Side-chain changes in a nanobody against a bacterial methyltransferase

Target, a methyltransferase family protein from Actinomycetota: MNRRQSYVRRIRSSIAANLQVASGAVKPPVLNTELRRRVGGLWDEMGQIQIDFLIDHGLEPSSYFLDFGCGVMRAGRHIVRYLDEGHYCGVDIDESMIIGGAAQLTEDKLSSKNARLRVSREIDVNFGNPFDFAIAQSVFTHLPINTIWHCLSNISEVLAPDGVFYATFFRGPEGAERFAPIQQPCLEGRVSVRTFADENPYHYSPMDFARMCENLPLEIEDIGDWGHPRGQQMMAFKRT

Starting nanobody: EVQLVESGGGLVQAGGSLRLSCVASGINLYQNIIAWYRQPPGNERDWVATIFRDSTLYADSVKGRFTVSRDNAKNTLYLQMNSLEPEDTATYYCWDFNNDIWGQGTLVTVSS

Here is the predicted structure of the unmutated complex.
């Protein structure tokens, strides 16, 4: 199985697990936004944390924004609500994520925001405009290093001058101790995630990202802890 | 006023093909989430396929046999049904998720 096919299967498995919790509705699971809301209380909390972080770091309604791995819009809907019409762009590799996300925005009365949602089967993030900000939340945690490197290369080409790409990751050590599994810290009452250097879900060090960016027009900043309930930390990649 | 009108139903032999149409007025089919459903005689409506812009999704029972397409200039949605089986016998509806509007349906009968 190649890396793109593995990435697609991991994303589809996440959707299937979330949408199978409540069956029997007339609507297909992909269009059942109530089911997603009932399952995803943590996800709504994370969406608020995400938009607060972005606003604190300079996101304005007039900003052009790329949501890389937008999923079914549990977090992204808060960004859509904040931004001006047509300023949100979201990509996901799975058509069911895009359709589910569109259904979420419709149910939230956000259709007039004209969010630009697209399936990106080849890590294509070009919507024809540069982005002031971009985010990948809980995306790099599922990707091997060479796939992350490819994503950074493509995103660097679509960031505006001084634009910033934020990505969450699980932190791991730099040296050989990285190959031991890590039980990641989390908020009290949450299930801790066990991460690995060489299988999904992955952990990475800041030096891993620094090496990927050596020949890209990106400078990194280790933001670190940003209040994520399951211990994911934030890395910033600023277009140079 | 939003209206969806299905057509193209009829009697077909097993293994045959039909193409259904759903003509919309009062909405832009490209901008909305539109689905095909079917209701077998005496049964509940079953989801068949959904289209949103350039994204499509199919029920497992029809994957590889049915294809949804859209003609934006005619504001018309199509369901191409190939390799039809008697179990495909149903009234087929298009549904606009955004407005919760159903068409009146078109009957497809697949004989053995």
């Amino acid at each position: 199985m190649n890396r793109r096919q593995s990435y697609v299967r991991r994303i589809r498995s996440s959707i299937a697990a979330n949408l199978q919790v409540a069956s029997g509705a007339v609507k297909p699971p992909v269009l059942n936004t109530e089911l997603r809301r009932r399952v995803g209380g943590l996800w709504d909390e994370m969406g608020q944390i995400q938009i607060d972080f972005l606003i604190d770091h300079g996101l304005e309604p007039s900003s052009y924004f790329l949501d890389f791995g937008c999923g079914v819009m549990r977090a992204g809907r808060h960004i859509v609500r904040y931004l001006d019409e047509g300023h949100y762009c979201g990509v996901d590799i799975d058509e069911s994520m895009i359709i589910g996300g569109a259904a979420q925005l419709t149910e939230d009365k956000l259709s007039s925001k004209n969010a630009r949602l697209r399936v990106s089967r080849e890590i294509d993030v070009n919507f024809g405009n540069p982005f002031d900000f971009a985010i990948a939340q809980s995306v790099f945690t599922h990707l091997p290093i060479n796939t992350i490197w490819h994503c950074l290369s493509n995103i660097s080409e679509v960031l505006a001058p001084d634009g910033v790409f934020y990505a969450t990751f699980f932190r791991g050590p730099e040296g050989a101790e990285r190959f031991a599994p890590i039980q990641q810290p989390c908020l009290e009452g949450r299930v801790s995630v066990r991460t690995f250097a060489d299988e999904n879900p992955y952990h990475y060090s800041p030096m891993d990202f620094a090496r990927m960016c050596e020949n890209l027009p990106l400078e990194i900043e280790d933001i670190g802890d940003w209040g994520h309930p399951r211990g994911q930390q934030m890395m910033a990649f600023k277009r140079t | 006023e939003v209206q969806l009108v299905e057509s193209g139903g009829g009697l077909v032999q097993a293994g045959g093909s039909l193409r259904l149409s759903c003509v919309a007025s009062g909405i832009n089919l490209y901008q909305n989430i539109i689905a095909w459903y079917r209701q077998p005689p005496g049964n509940e409506r079953d989801w068949v396929a959904t289209i949103f812009r350039d994204s499509t999704l199919y029920a497992d029972s029809v994957k590889g046999r049915f294809t949804v397409s859209r003609d934006n200039a005619k504001n018309t949605l199509y369901l191409q049904m190939n390799s039809l089986e008697p179990e495909d016998t149903a009234t087929y509806y298009c549904w606009d998720f955004n407005n919760d509007i159903w068409g009146q349906g078109t009957l497809v009968t697949v004989s053995s």

Residues are numbered sequentially along each chain, without an antibody numbering scheme. The site on the target centred on a helical face running from Glu95 to Thr106. Beside it lay Ser111, a loop carrying Asn114 and Ala115, and a strand from Arg116 to Val119, with a further patch around Val26, Pro28 and Val30. The nanobody approached with its three binding loops, CDR1 to CDR3, and part of its framework.

All structures and outcomes here were predicted by computation, and none was tested experimentally. Each mutant was made from the best design so far, called the baseline, and compared with it.

1. The first mutation was Arg53 to Gln, in CDR2, where the arginine had hydrogen-bonded to the backbone of target Ala115. In this binder, the change was predicted to boost binding, and the mutant became the baseline. Gln53 bonded to the target backbone at both Ala115 and Leu117. Elsewhere, binder Phe52 gained contact with target Leu117, binder Leu57 reached target Glu95, and binder Asn98 bonded to target Ser111. An amide can both donate and accept hydrogen bonds, which probably suited the exposed backbone at the start of the strand.

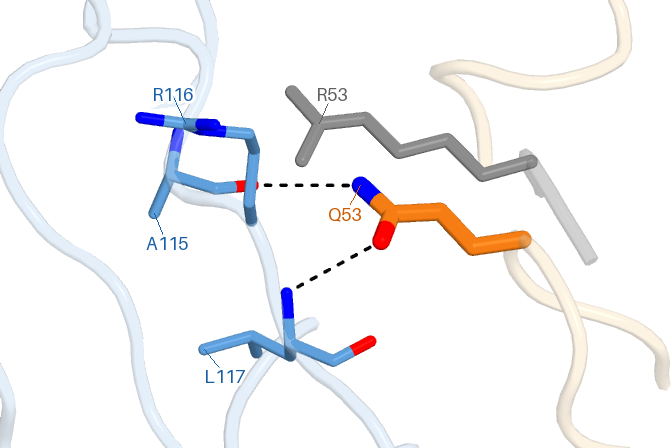
Binder Arg53 to Gln beside target Ala115, Arg116 and Leu117, with the old side chain in gray, the new one in orange and target residues in blue. Each close-up shows one of several predicted models, with close polar atoms joined by dashes; a bond that most other predictions lack is treated as absent in the text.

2. This mutant combined Ile33 to Phe in CDR1 with Ser55 to Ile in CDR2. Ile33 had rested on target Ala102 and Ala103, and Ser55 on target Glu95, Ile98 and Ile99. After these mutations, the binder was expected to bind far more loosely, and they were dropped. No reliable bound arrangement emerged. Both side chains had grown, so crowding against the helix was plausible, but neither could be singled out.

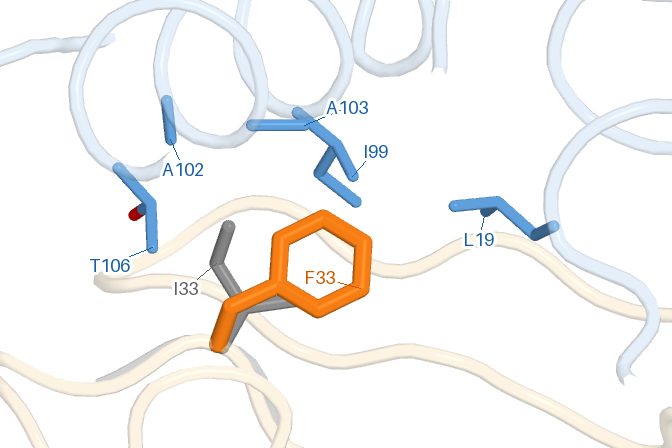
Ile33 to Phe, with the mutant laid onto the earlier pose, near target Ile99, Ala102, Ala103 and Thr106.

3. Ser55 to Val was paired with Phe97 to Ala in CDR3. Ser55 had touched target Glu95, Ile98 and Ile99, while Phe97 had lain against target Leu31, Ala103, Thr106 and Glu107. With both in place, binding was expected to increase, and this became the baseline. Val55 kept the serine's partners and added target Val119, while Ala97 made no lasting contact. The binder shifted, and its Leu57 left target Ile99. Valine may have fitted the nonpolar surface well, or removing the ring may have let the binder settle.

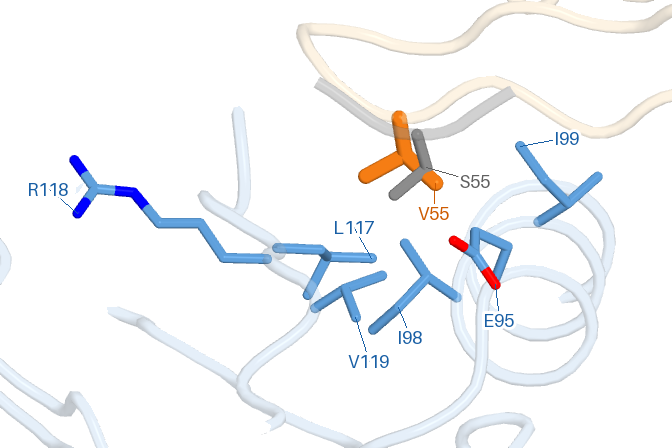
Ser55 to Val among target Glu95, Ile98, Ile99 and Val119.

4. Gln53 to Arg restored the original residue where glutamine had bonded to the backbone of target Ala115 and Leu117. This mutation was predicted to reduce binding sharply, so Gln53 stayed. Arginine held only the Ala115 bond. The binder moved, and although its Leu57 regained target Ile99, its Phe52 lost target Leu117 and its Asn98 lost the bond to target Ser111. This near mirror image of mutant 1 suggested that glutamine anchored the wider interface. A positive charge may also have been unwelcome near target Arg116.

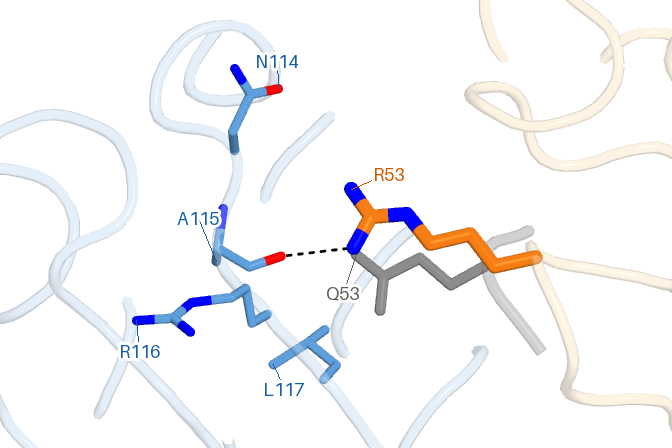
Gln53 to Arg beside target Asn114, Ala115, Arg116 and Leu117.

5. Phe52 to Leu changed a CDR2 residue that had spanned target Ala102 and Leu117. After this mutation, the modelled binder bound much more loosely, and Phe52 was retained. Leucine touched target Ile99 and Ala102 but not Leu117, while binder Leu57 picked up target Ile99. The smaller side chain apparently could not bridge helix and strand as the ring had.

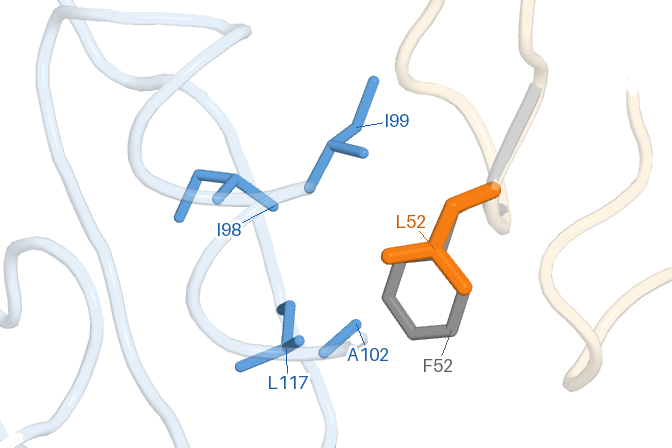
Phe52 to Leu, with the old binder laid onto the new pose, near target Ile98, Ile99, Ala102 and Leu117.

6. Gln31 to Asn in CDR1 came with Val55 to Ser. Gln31 had only grazed target Asn114, whereas Val55 had contacted target Glu95, Ile98, Ile99 and Val119. For this mutant, binding was expected to stay about level with the baseline, which was kept. Asn31 still grazed Asn114, and Ser55 retained only Ile98. Unless the two mutations offset each other, valine's extra contacts counted for little, hinting that Phe97 to Ala had mattered in mutant 3.

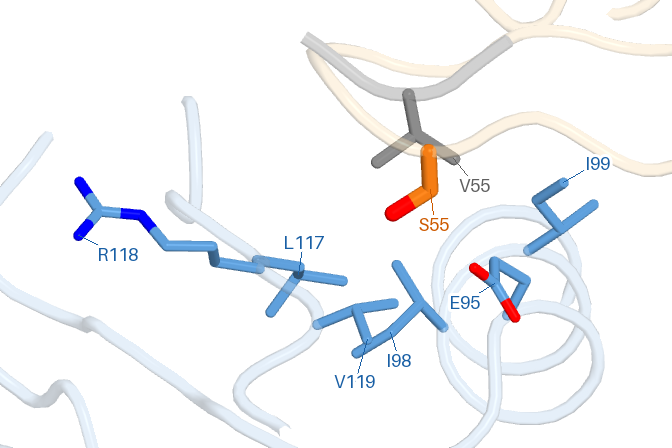
Val55 to Ser among target Glu95, Ile98, Ile99 and Val119.

7. Trp95 to Tyr altered a CDR3 residue that had leaned on target Lys27 and Pro28. In this binder, the mutation made little difference to predicted binding and was not adopted. Tyrosine found no stable partner on the target. Aromatic rings often stack well on proline, but this contact seemed to contribute little.

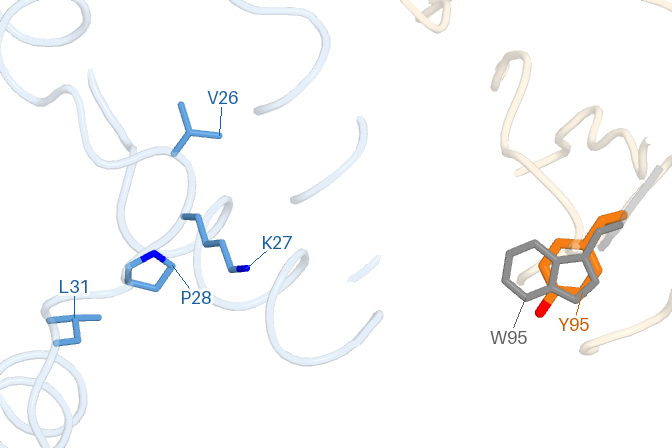
Trp95 to Tyr near target Val26, Lys27, Pro28 and Leu31.

8. Val55 to Ile added one carbon to the side chain nestled among target Glu95, Ile98, Ile99 and Val119. After this mutation, the binder was expected to bind far more loosely, so valine remained. Isoleucine touched the same residues, but two hydrogen bonds to the target backbone disappeared, from binder Gln53 to Leu117 and from binder Tyr37 to Val26. The extra bulk probably wedged CDR2 away from the strand. Ile55 might therefore have been enough to explain mutant 2, leaving Phe33 unjudged.

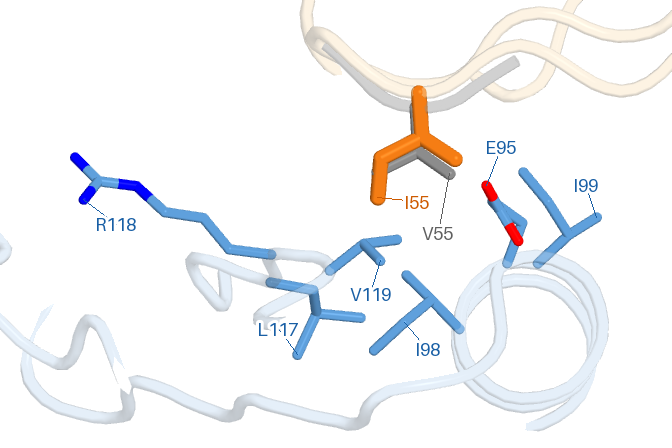
Val55 to Ile among target Glu95, Ile98, Ile99, Leu117 and Val119.

9. Thr50 to Leu and Thr56 to Arg were made together in CDR2. Thr50 had sat against target Ile99, and Thr56 had just brushed target Glu95. Binding of this mutant was expected to decrease relative to the baseline, and both were discarded. Leu50 still met Ile99, and Arg56 scarcely touched Glu95 despite their opposite charges. The binder shifted, bringing its Trp47 onto target Leu19 and breaking its Tyr37 bond to target Val26. Either larger side chain could have disturbed the fit.

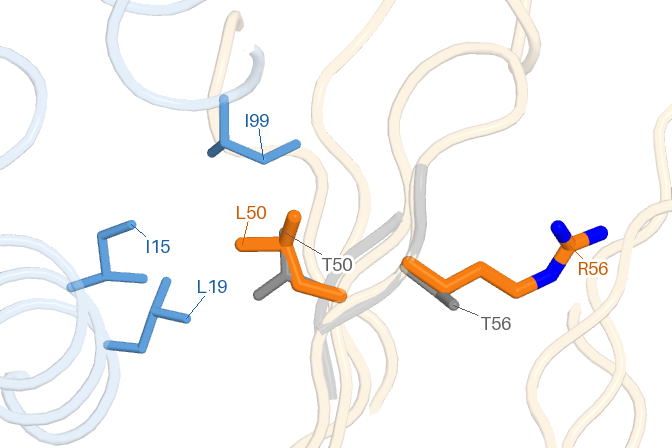
Thr50 to Leu and Thr56 to Arg, with the old binder laid onto the new pose and target Ile15, Leu19 and Ile99 drawn.

10. Asp100 to Glu lengthened a CDR3 residue that had no consistent contact with the target. The mutation was predicted to leave binding essentially unaltered, and the baseline stood. Glutamate found no partner either, although the binder moved and its Gln31 settled against target Asn114. Keeping the same charge away from the contact surface presumably changed little.

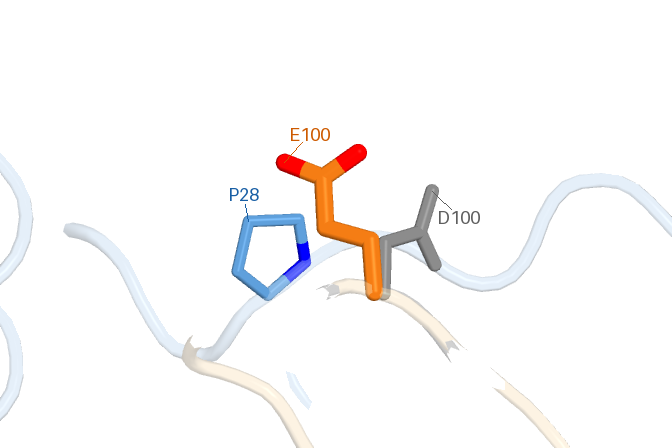
Asp100 to Glu, with the old binder laid onto the new pose, near target Pro28.

11. Val55 to Gln placed a longer, polar side chain where valine had met target Glu95, Ile98, Ile99 and Val119. After this mutation, the binder was predicted to bind much more loosely, and it was set aside. The complex could not be modelled with confidence. Since polar serine had been tolerated and nonpolar isoleucine had not, size seemed the likelier constraint.

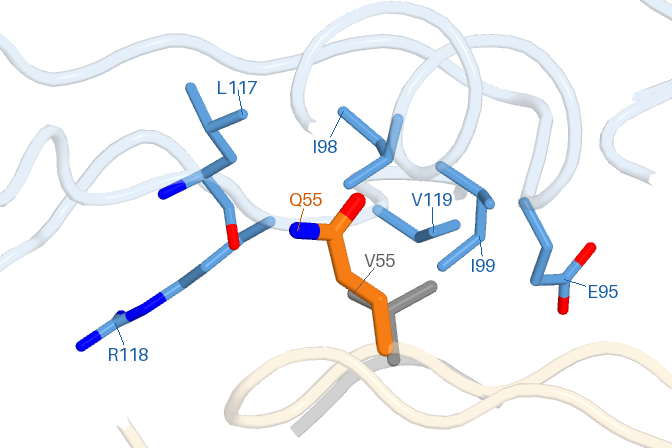
Val55 to Gln, with the mutant laid onto the earlier pose, among target Glu95, Ile98, Ile99 and Val119.

12. Phe52 to Tyr added a hydroxyl to the ring lying between target Ala102 and Leu117. For this mutant, binding was expected to decrease, so phenylalanine was kept. Tyrosine held both contacts, but the binder repositioned. Its Leu57 gained target Ile99, while its Tyr37 lost the bond to target Val26 and its Trp95 left target Pro28. The hydroxyl may have been awkward to accommodate in this largely nonpolar space.

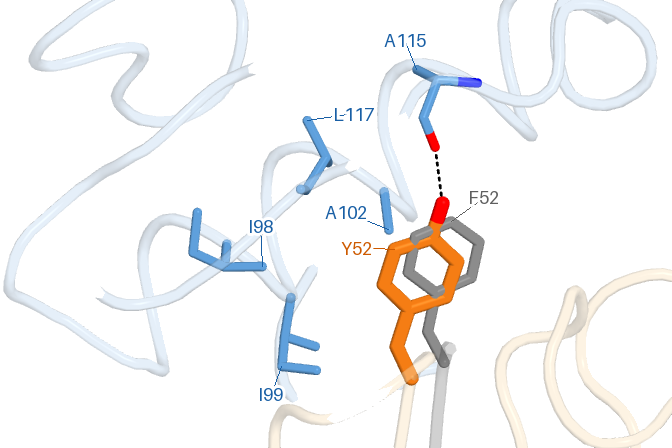
Phe52 to Tyr near target Ile98, Ile99, Ala102, Ala115 and Leu117.

13. Ile33 to Leu moved the branch point of the side chain resting on target Ala102 and Ala103. In this binder, the mutation was predicted to boost binding, and it entered the baseline. Leucine touched the same alanines. As the binder shifted, its Leu57 gained target Ile99 and its Tyr37 lost the bond to target Val26, which was evidently dispensable. Leucine's shape may have suited the flat alanine patch better, although the contacts alone did not explain the gain.

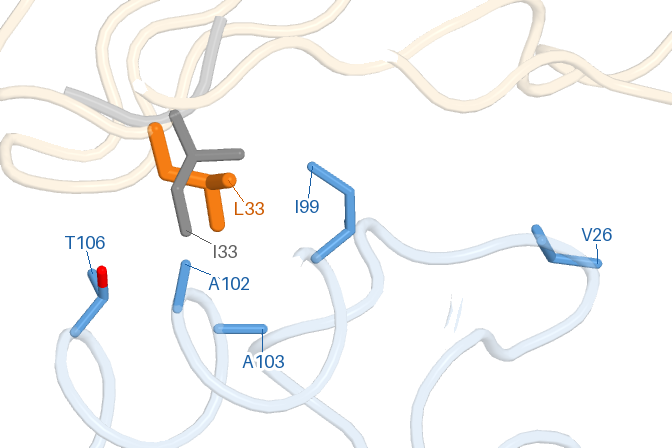
Ile33 to Leu near target Ile99, Ala102, Ala103 and Thr106.

14. Gln31 to Leu was combined with Ile34 to Met, both in CDR1. Gln31 had lain against target Asn114, and Ile34 had made no regular target contact. After these mutations, the binder was expected to bind much as before, and neither was carried forward. Leu31 also touched Asn114, and Met34 stayed out of the interface. Together with mutant 6, this suggested that position 31 was permissive.

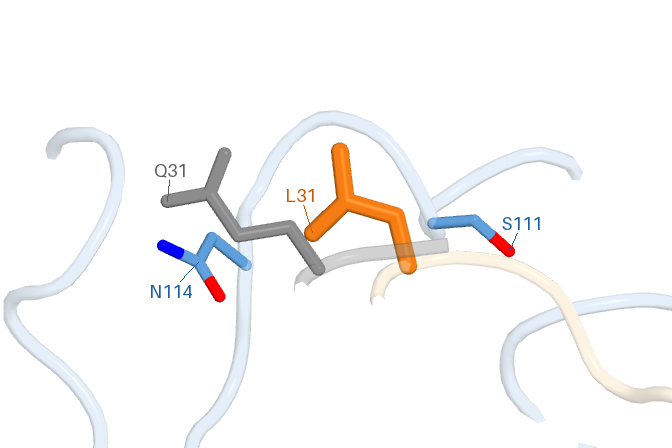
Gln31 to Leu beside target Ser111 and Asn114.

15. Asn98 to Asp introduced a charge in CDR3, where asparagine had touched target Thr106 and hydrogen-bonded to target Ser111. Binding was expected to stay roughly level with the baseline, so Asn98 remained. Aspartate lost the Thr106 contact but kept the Ser111 bond. Either side chain can accept a hydrogen bond, which probably explained the tolerance.

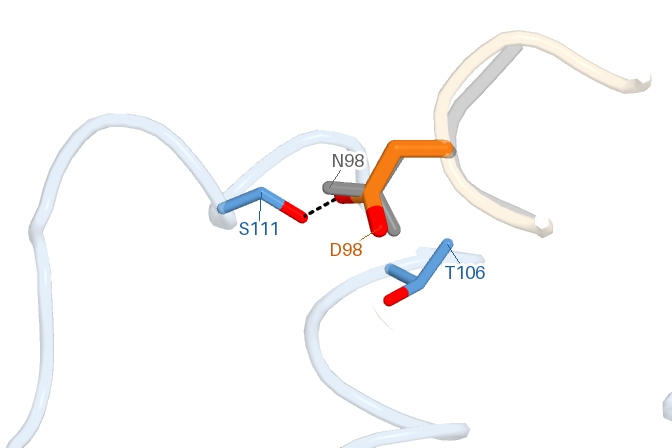
Asn98 to Asp beside target Thr106 and Ser111.

The best design overall was mutant 13, carrying Ile33 to Leu, Arg53 to Gln, Ser55 to Val and Phe97 to Ala. Its interface was modelled with confidence, and it was predicted to bind far better than the starting nanobody.

Final nanobody: EVQLVESGGGLVQAGGSLRLSCVASGINLYQNLIAWYRQPPGNERDWVATIFQDVTLYADSVKGRFTVSRDNAKNTLYLQMNSLEPEDTATYYCWDANNDIWGQGTLVTVSS

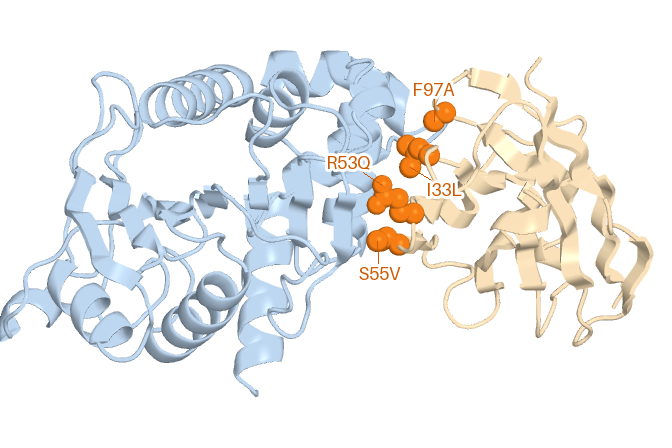
The whole final complex, with the target in pale blue, the binder in pale orange and side chains that differ from the start as orange spheres.

The predictions favored a binder whose CDR2 fitted closely across the target's helix and neighbouring strand. They called for glutamine at binder position 53, bonding to the backbone of target Ala115 and Leu117, and phenylalanine at 52, bridging target Ala102 and Leu117. Position 55 needed a small side chain, valine or serine, near target Ile98. Leucine was preferred to isoleucine at 33, over target Ala102 and Ala103. Binder Thr50 and Leu57 completed the cover of target Ile99, and either asparagine or aspartate at 98 served target Ser111. Alanine at 97 was favored only as part of a pair, while binder positions 31, 34, 95 and 100 tolerated the substitutions tried.

The changes to avoid, on these predictions, were arginine at 53, leucine or tyrosine at 52, side chains larger than valine at 55, and Leu50 combined with Arg56. Shape and backbone hydrogen bonding at the core appeared to matter more than added bulk or contacts at the rim.